Biochemist: The target is a putative reverse transcriptase-like protein from a viral metagenome: MIIYVDSSLREACYVPSGQEPTITPYPEPVTVNVGEYKAVILALEWAENRQLEEVEFLTDSQLVINQVSGKWQCKKAHLLPYRDKVRDILLRVSFIPNYTWSLDWIERGRNLAGKVLE

The starting binder is a nanobody, numbered sequentially along its chain: QVQLQESGGGLVQAGGSLRLSCAASGQIFNLFLAGWFRQAPGKEREFVALIYRDGGSTYYADSVQGRFTISRDNAETTVYLQMNSLKPEDTAVYYCAAGTRLGSPNANRYAYWGQGTQVTVSS

Predicted structure:
Amino acid sequence: MIIYVDSSLREACYVPSGQEPTITPYPEPVTVNVGEYKAVILALEWAENRQLEEVEFLTDSQLVINQVSGKWQCKKAHLLPYRDKVRDILLRVSFIPNYTWSLDWIERGRNLAGKVLE
Amino acid sequence: QVQLQESGGGLVQAGGSLRLSCAASGQIFNLFLAGWFRQAPGKEREFVALIYRDGGSTYYADSVQGRFTISRDNAETTVYLQMNSLKPEDTAVYYCAAGTRLGSPNANRYAYWGQGTQVTVSS
Repeated sequence: MIIYVDSSLREACYVPSGQEPTITPYPEPVTVNVGEYKAVILALEWAENRQLEEVEFLTDSQLVINQVSGKWQCKKAHLLPYRDKVRDILLRVSFIPNYTWSLDWIERGRNLAGKVLE
Repeated sequence: QVQLQESGGGLVQAGGSLRLSCAASGQIFNLFLAGWFRQAPGKEREFVALIYRDGGSTYYADSVQGRFTISRDNAETTVYLQMNSLKPEDTAVYYCAAGTRLGSPNANRYAYWGQGTQVTVSS
């Protein structure tokens, strides 16, 4: 299953392939990077709660991908809890047999979740 | 192309310590995850420890938590496993692994593997 993920300053969106978008408003507006992290975390938690075994999560945030991988240092303290949450979820599901999750980058023009938020 | 070379294995008495090293060479700048796995005779390969490229997050299997420490050098070319308070049940072939993709850090996500180094813990 592919899950597209994007954020605006006011709401998260994730779009599981072949399903309707989920839009979750934030209680307060967020910064761009906090929004990108929150939307990824919501999608990961949704897939975990549904016990989905084979999932590819796609985001157009290079910052999320590169900070979670460690290719970029996460120097801003307020982003560290989000990065660590993504790492913790990905690690937790690795102990479940047959789970194969990936978190990958997709260009903005191909992100179906971004089109929903437009 | 990435090559991984383990070293530091050997025979040690229970309660002793060993330090394993894994040297990476080749096109290493795409490696995001490094880890150690082990396989005892007649058992499946099991996860031991994981470190992210930035060194900022580490994770351990419950069976080694508090006894083993994963680390890496500043050049990001070598990953270490410091094994303290060794027990006979730690006897296994230890494999270094490295991955290029984000995802669940299971064996299917590691594209590169070393040949393994034997660790034997005698009682």

Structural biologist: Every structure and outcome here is a computed prediction, not a measurement.

Biochemist: Does the Gly56Phe + Leu102Asn variant enhance binding to the target?

Structural biologist: The binder's Gly56, in CDR2, grazes target Arg87. Its Leu102, in CDR3, rests against target Ile65, Val68, Ser69 and Leu103, sharing a backbone hydrogen bond with the last. No, the variant reduces predicted binding, so the starting design remains our reference. No reliable pose emerges. Asparagine may be too polar for that greasy patch, though the added ring could also be responsible.

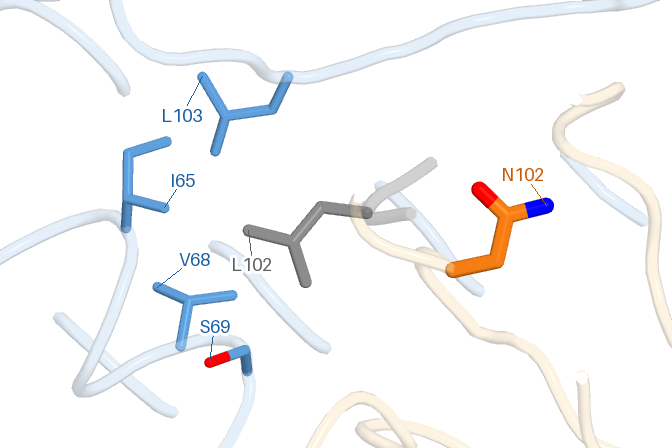
Leu102Asn laid onto the earlier pose, with the old side chain gray, the new one orange, and target Ile65, Val68, Ser69 and Leu103 blue. Dashes in these pictures mark polar contacts in a single prediction; the description keeps to bonds found in a majority of the models.

Biochemist: Would Tyr52Lys help or hurt the interaction?

Structural biologist: Tyr52, in CDR2, lies against target Val68, Ser69 and Arg87. Lysine is predicted to hurt, and the binder cannot be placed with confidence. It probably suffers from trading a broad ring for a positive charge beside an arginine.

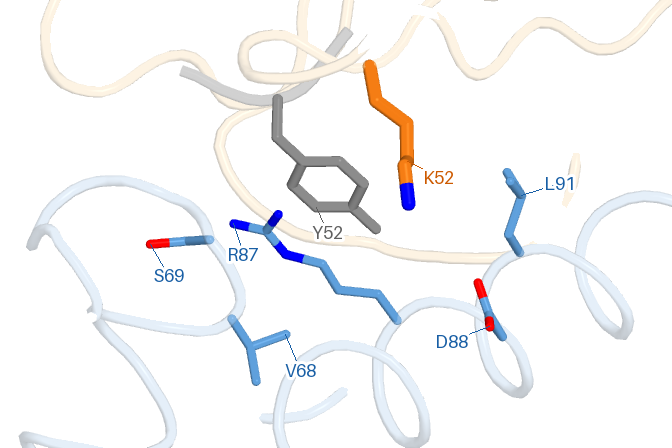
Tyr52Lys with target Val68, Ser69, Arg87, Asp88 and Leu91.

Biochemist: Say whether Tyr52Asp + Tyr59Gln hurts or helps.

Structural biologist: This removes that same ring and a second CDR2 tyrosine, which covers target Leu91 and Phe95. It hurts predicted binding. There is no dependable pose to inspect, but smaller polar side chains would plausibly leave hydrophobic surface uncovered.

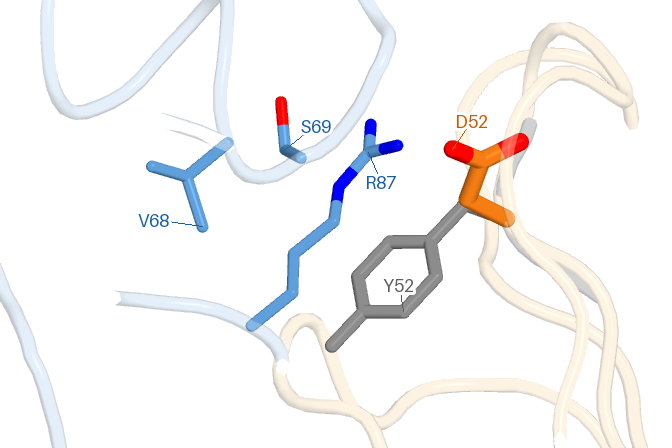
Tyr52Asp laid onto the earlier pose, beside target Val68, Ser69 and Arg87.

Biochemist: What is the net effect of Arg53Ala + Ser104Gly?

Structural biologist: Arg53, in CDR2, brushes target Ser69, Gly70 and Lys71. Ser104, in CDR3, meets target Val93 and Ser94 and hydrogen-bonds to the Trp101 backbone through both its hydroxyl and its main chain. No net effect is predicted, so the reference stays.

Ala53 has no lasting contact, and Gly104 only skims target Leu91 and Ser94. Binder Leu102 loses its contact with target Ile65 and its backbone bond, while binder Phe32 picks up target Gly70 and binder Pro105 reaches target Phe95. Those gains may offset the losses.

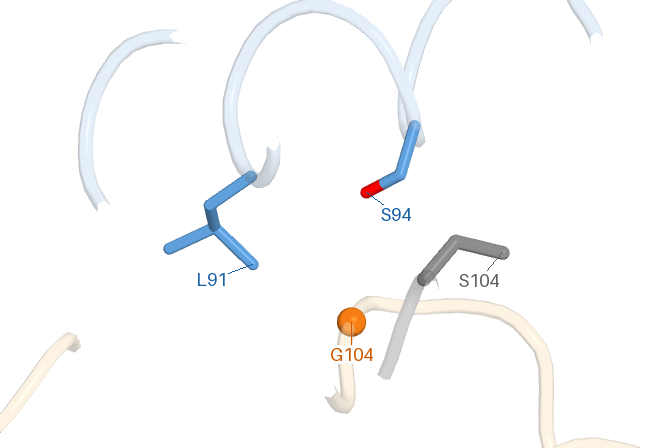
Ser104Gly near target Leu91 and Ser94, with the old binder laid onto the new pose.

Biochemist: Give a verdict on Tyr52Gln + Pro105Trp: tighter, looser or the same?

Structural biologist: Tyr52 sits on target Val68, Ser69 and Arg87, and Pro105, in CDR3, on target Ser94. Looser, by prediction, with no convincing pose. Either losing the ring or forcing a bulky tryptophan into the loop could explain it.

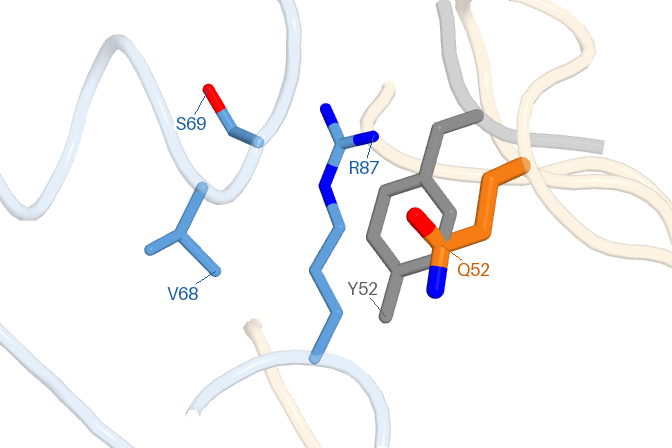
Tyr52Gln with target Val68, Ser69 and Arg87.

Biochemist: Does Tyr52Phe + Gly56Asp enhance binding?

Structural biologist: Both old residues meet target Arg87, the glycine only faintly, and the tyrosine also covers Val68 and Ser69. Yes, predicted binding improves, and this becomes the reference. Phe52 keeps the ring's contacts and adds target Leu91, while Asp56 forms a salt bridge with target Arg83. A greasier ring and a complementary charge both seem suitable, but their contributions cannot be separated.

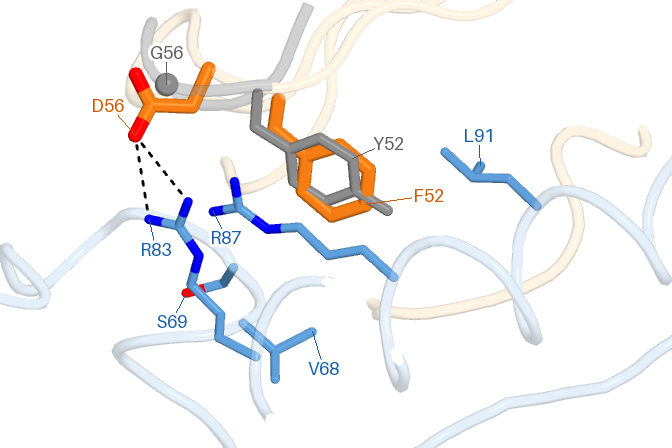
Tyr52Phe + Gly56Asp with target Val68, Ser69, Arg83, Arg87 and Leu91.

Biochemist: Would Phe32His + Leu50Lys help or hurt?

Structural biologist: Phe32, in CDR1, touches target Ser69, and Leu50, in CDR2, leans on target Leu91. The pair is predicted to hurt badly, leaving no trustworthy pose. Burying lysine's charge against a leucine is a likely cost, although the histidine may contribute.

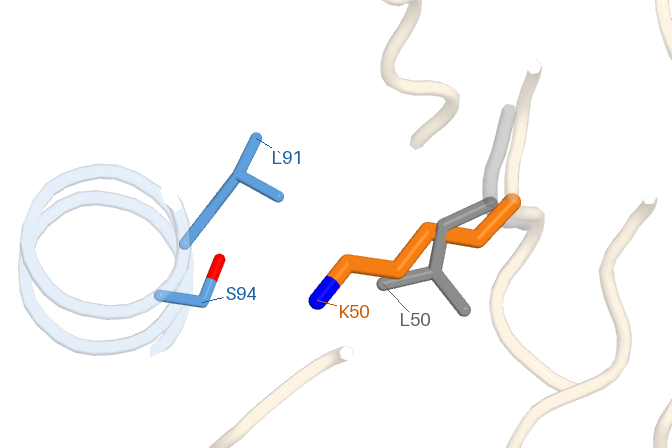
Leu50Lys with target Leu91 and Ser94.

Biochemist: Say whether Phe52Leu + Leu102Gln hurts or helps.

Structural biologist: Both old residues contact target Val68 and Ser69. The phenylalanine extends to target Arg87 and Leu91, the leucine to Ile65 and Leu103. It hurts modelled binding severely, and no clear pose remains. Leucine may not replace the flat ring, and glutamine, like asparagine earlier, brings an amide to a largely nonpolar patch.

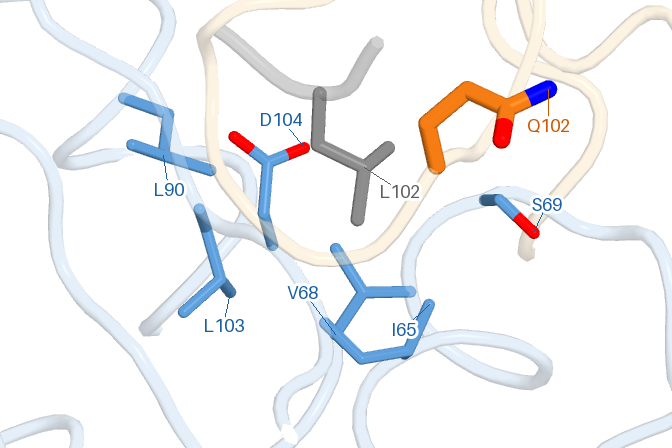
Leu102Gln laid onto the earlier pose, among target Ile65, Val68, Ser69, Leu90, Leu103 and Asp104.

Biochemist: What is the net effect of altering the reference with Phe32Ile + Pro105Met?

Structural biologist: The phenylalanine contacts target Ser69, and the proline target Ser94. A net gain in predicted binding makes this the new reference. Ile32 still meets Ser69, while Met105 reaches Leu90 and Leu91 on a target helix. Binder Asp56 also settles against target Arg83, though binder Arg101 loses a salt bridge to target Glu56. Flexible, nonpolar methionine fitting against leucines is an attractive explanation, but the isoleucine may matter too.

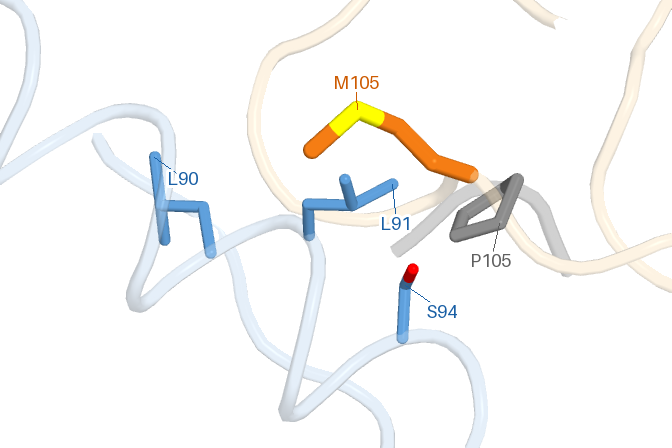
Pro105Met with target Leu90, Leu91 and Ser94.

Biochemist: Your verdict on Ser57Thr: tighter, looser or the same?

Structural biologist: Ser57, in CDR2, hydrogen-bonds to target Arg87. Tighter, as computed, and the substitution is carried forward. Threonine retains the bond and also nestles against that arginine, while binder Asn106 gains a hydrogen bond to the backbone of target Tyr99. The extra methyl group probably improves the fit without sacrificing the hydroxyl.

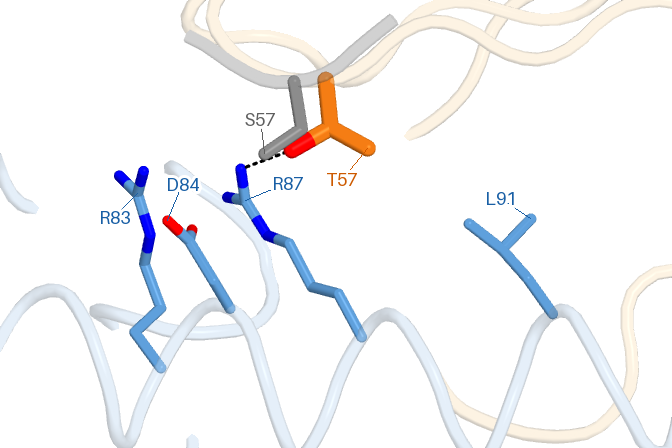
Ser57Thr with target Arg83, Asp84, Arg87 and Leu91.

Biochemist: Does Phe52Glu + Arg53Gln enhance binding?

Structural biologist: In the current reference, Phe52 rests on target Arg87, and Arg53 on target Gly70 and Lys71. No, predicted binding falls sharply, with no reliable pose. Glutamate might look like a partner for the target's arginine, but this position seems to prefer a ring. The glutamine's share is unknown.

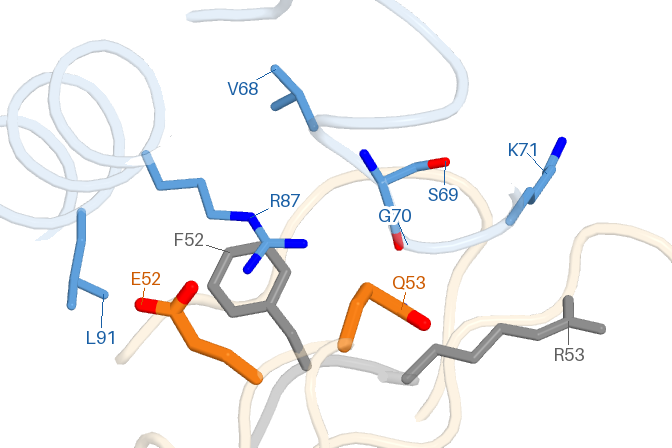
Phe52Glu + Arg53Gln with target Val68, Ser69, Gly70, Lys71, Arg87 and Leu91.

Biochemist: Would Leu50Tyr + Asp56Ala help or hurt?

Structural biologist: Leu50 touches target Leu91, and Asp56 pairs with target Arg83. The change is expected to hurt greatly. Tyr50 still meets Leu91, but Ala56 loses the salt bridge and merely grazes target Arg83 and Arg87. Binder Ser104 also loses its side-chain bond to target Trp101, while binder Met105 gains contact with target Ser94. The missing charge is a plausible cause, as is tyrosine's bulk.

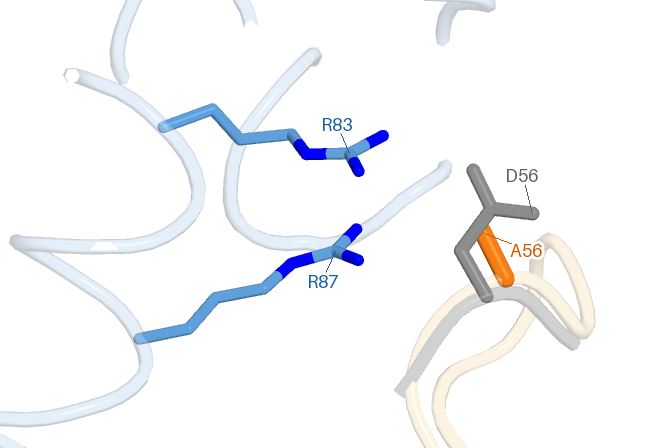
Asp56Ala with target Arg83 and Arg87.

Biochemist: Say whether Leu102Phe hurts or helps.

Structural biologist: The leucine still fits among target Ile65, Val68, Ser69 and Leu103, with its backbone bond to Leu103. It hurts predicted binding heavily. Phenylalanine keeps Val68 but otherwise turns to target Arg87 and Leu90, giving up that bond. Binder Arg53 loses target Gly70 and Lys71, and binder Ser104 its bond to target Tyr99, although binder Phe52 regains target Leu91. The ring appears too large for leucine's niche, so being hydrophobic is probably not enough.

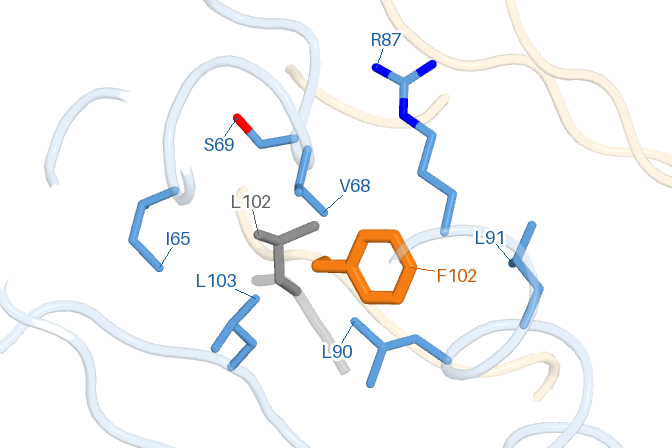
Leu102Phe with target Ile65, Val68, Ser69, Arg87, Leu90, Leu91 and Leu103.

Biochemist: What is the net effect of Ser104Gln?

Structural biologist: The serine hydrogen-bonds to the backbone of target Tyr99 and Trp101. No net effect is computed, and the reference keeps serine. Glutamine makes no persistent contact, and binder Asn106 loses its bond to target Tyr99, while binder Phe52 gains target Leu91. The contacts do not really explain why those losses cost so little.

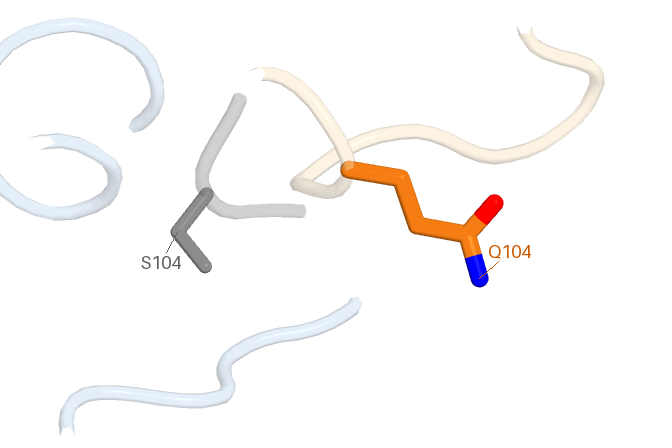
Ser104Gln, with the old binder laid onto the new pose and no target residue near enough to draw.

Biochemist: Give a verdict on Ala34Thr + Ser104Thr: tighter, looser or the same?

Structural biologist: Ala34, in CDR1, has no stable contact with the target, while Ser104 makes the bonds just described. Tighter, in the prediction, so both substitutions are kept. Thr104 preserves the bonds to target Trp101, though not to Tyr99, and fits against target Val93, Ser94, Tyr99, Thr100 and Trp101. Binder Arg109 gains contact with target Thr100. That added packing could explain the gain, but Thr34, despite also lacking stable contact, may act indirectly.

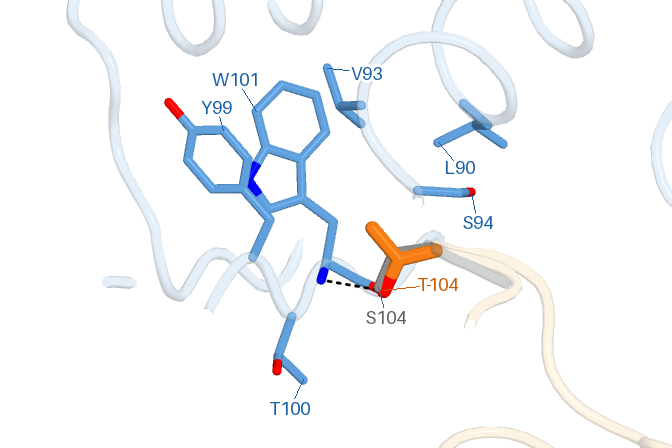
Ser104Thr with target Leu90, Val93, Ser94, Tyr99, Thr100 and Trp101.

Biochemist: Which design comes out best overall?

Structural biologist: That last variant, carrying Phe32Ile + Ala34Thr + Tyr52Phe + Gly56Asp + Ser57Thr + Ser104Thr + Pro105Met. It is predicted to bind far better than the start, with a confidently modelled interface. Its sequence is: QVQLQESGGGLVQAGGSLRLSCAASGQIFNLILTGWFRQAPGKEREFVALIFRDGDTTYYADSVQGRFTISRDNAETTVYLQMNSLKPEDTAVYYCAAGTRLGTMNANRYAYWGQGTQVTVSS

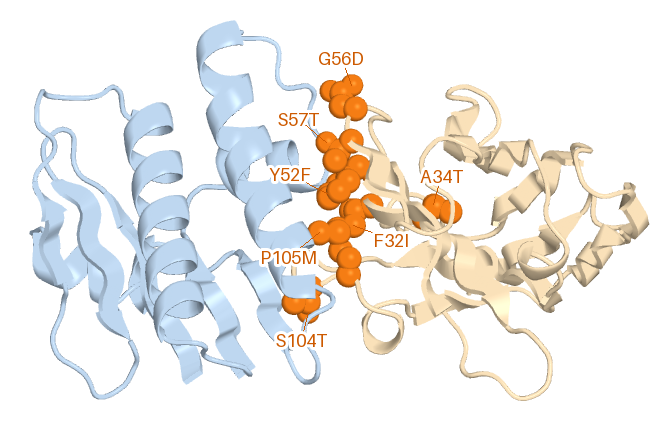
The final complex, with the target pale blue, the binder pale orange and side chains that differ from the start as orange spheres.

Biochemist: So what does this target want from a binder?

Structural biologist: In CDR2, the predictions favor surrounding the target's helical Arg83 and Arg87 with aspartates at binder positions 54 and 56, threonine at 57 and an aromatic ring at 52. Nearby, the binder's hydrophobic Leu50, Tyr59 and framework Phe47 cover target Leu91 and Phe95, while its Ile32 and Arg53 meet the target's Ser69 to Lys71 stretch.

In CDR3, they favor leucine at 102 and threonine at 104, whose backbones pair with the target strand at Leu103 and Trp101, although 104 tolerates glycine or glutamine. Methionine at 105 suits target Leu90 and Leu91, and binder Arg101 supplies a positive charge for target Asp104.

The clearest things to avoid are lysine at 52 and phenylalanine at 102, each predicted to weaken binding on its own. Paired substitutions also argue, less directly, against other nonaromatic residues at 52, amides at 102, charge or bulk at 50, and removing the acid at 56.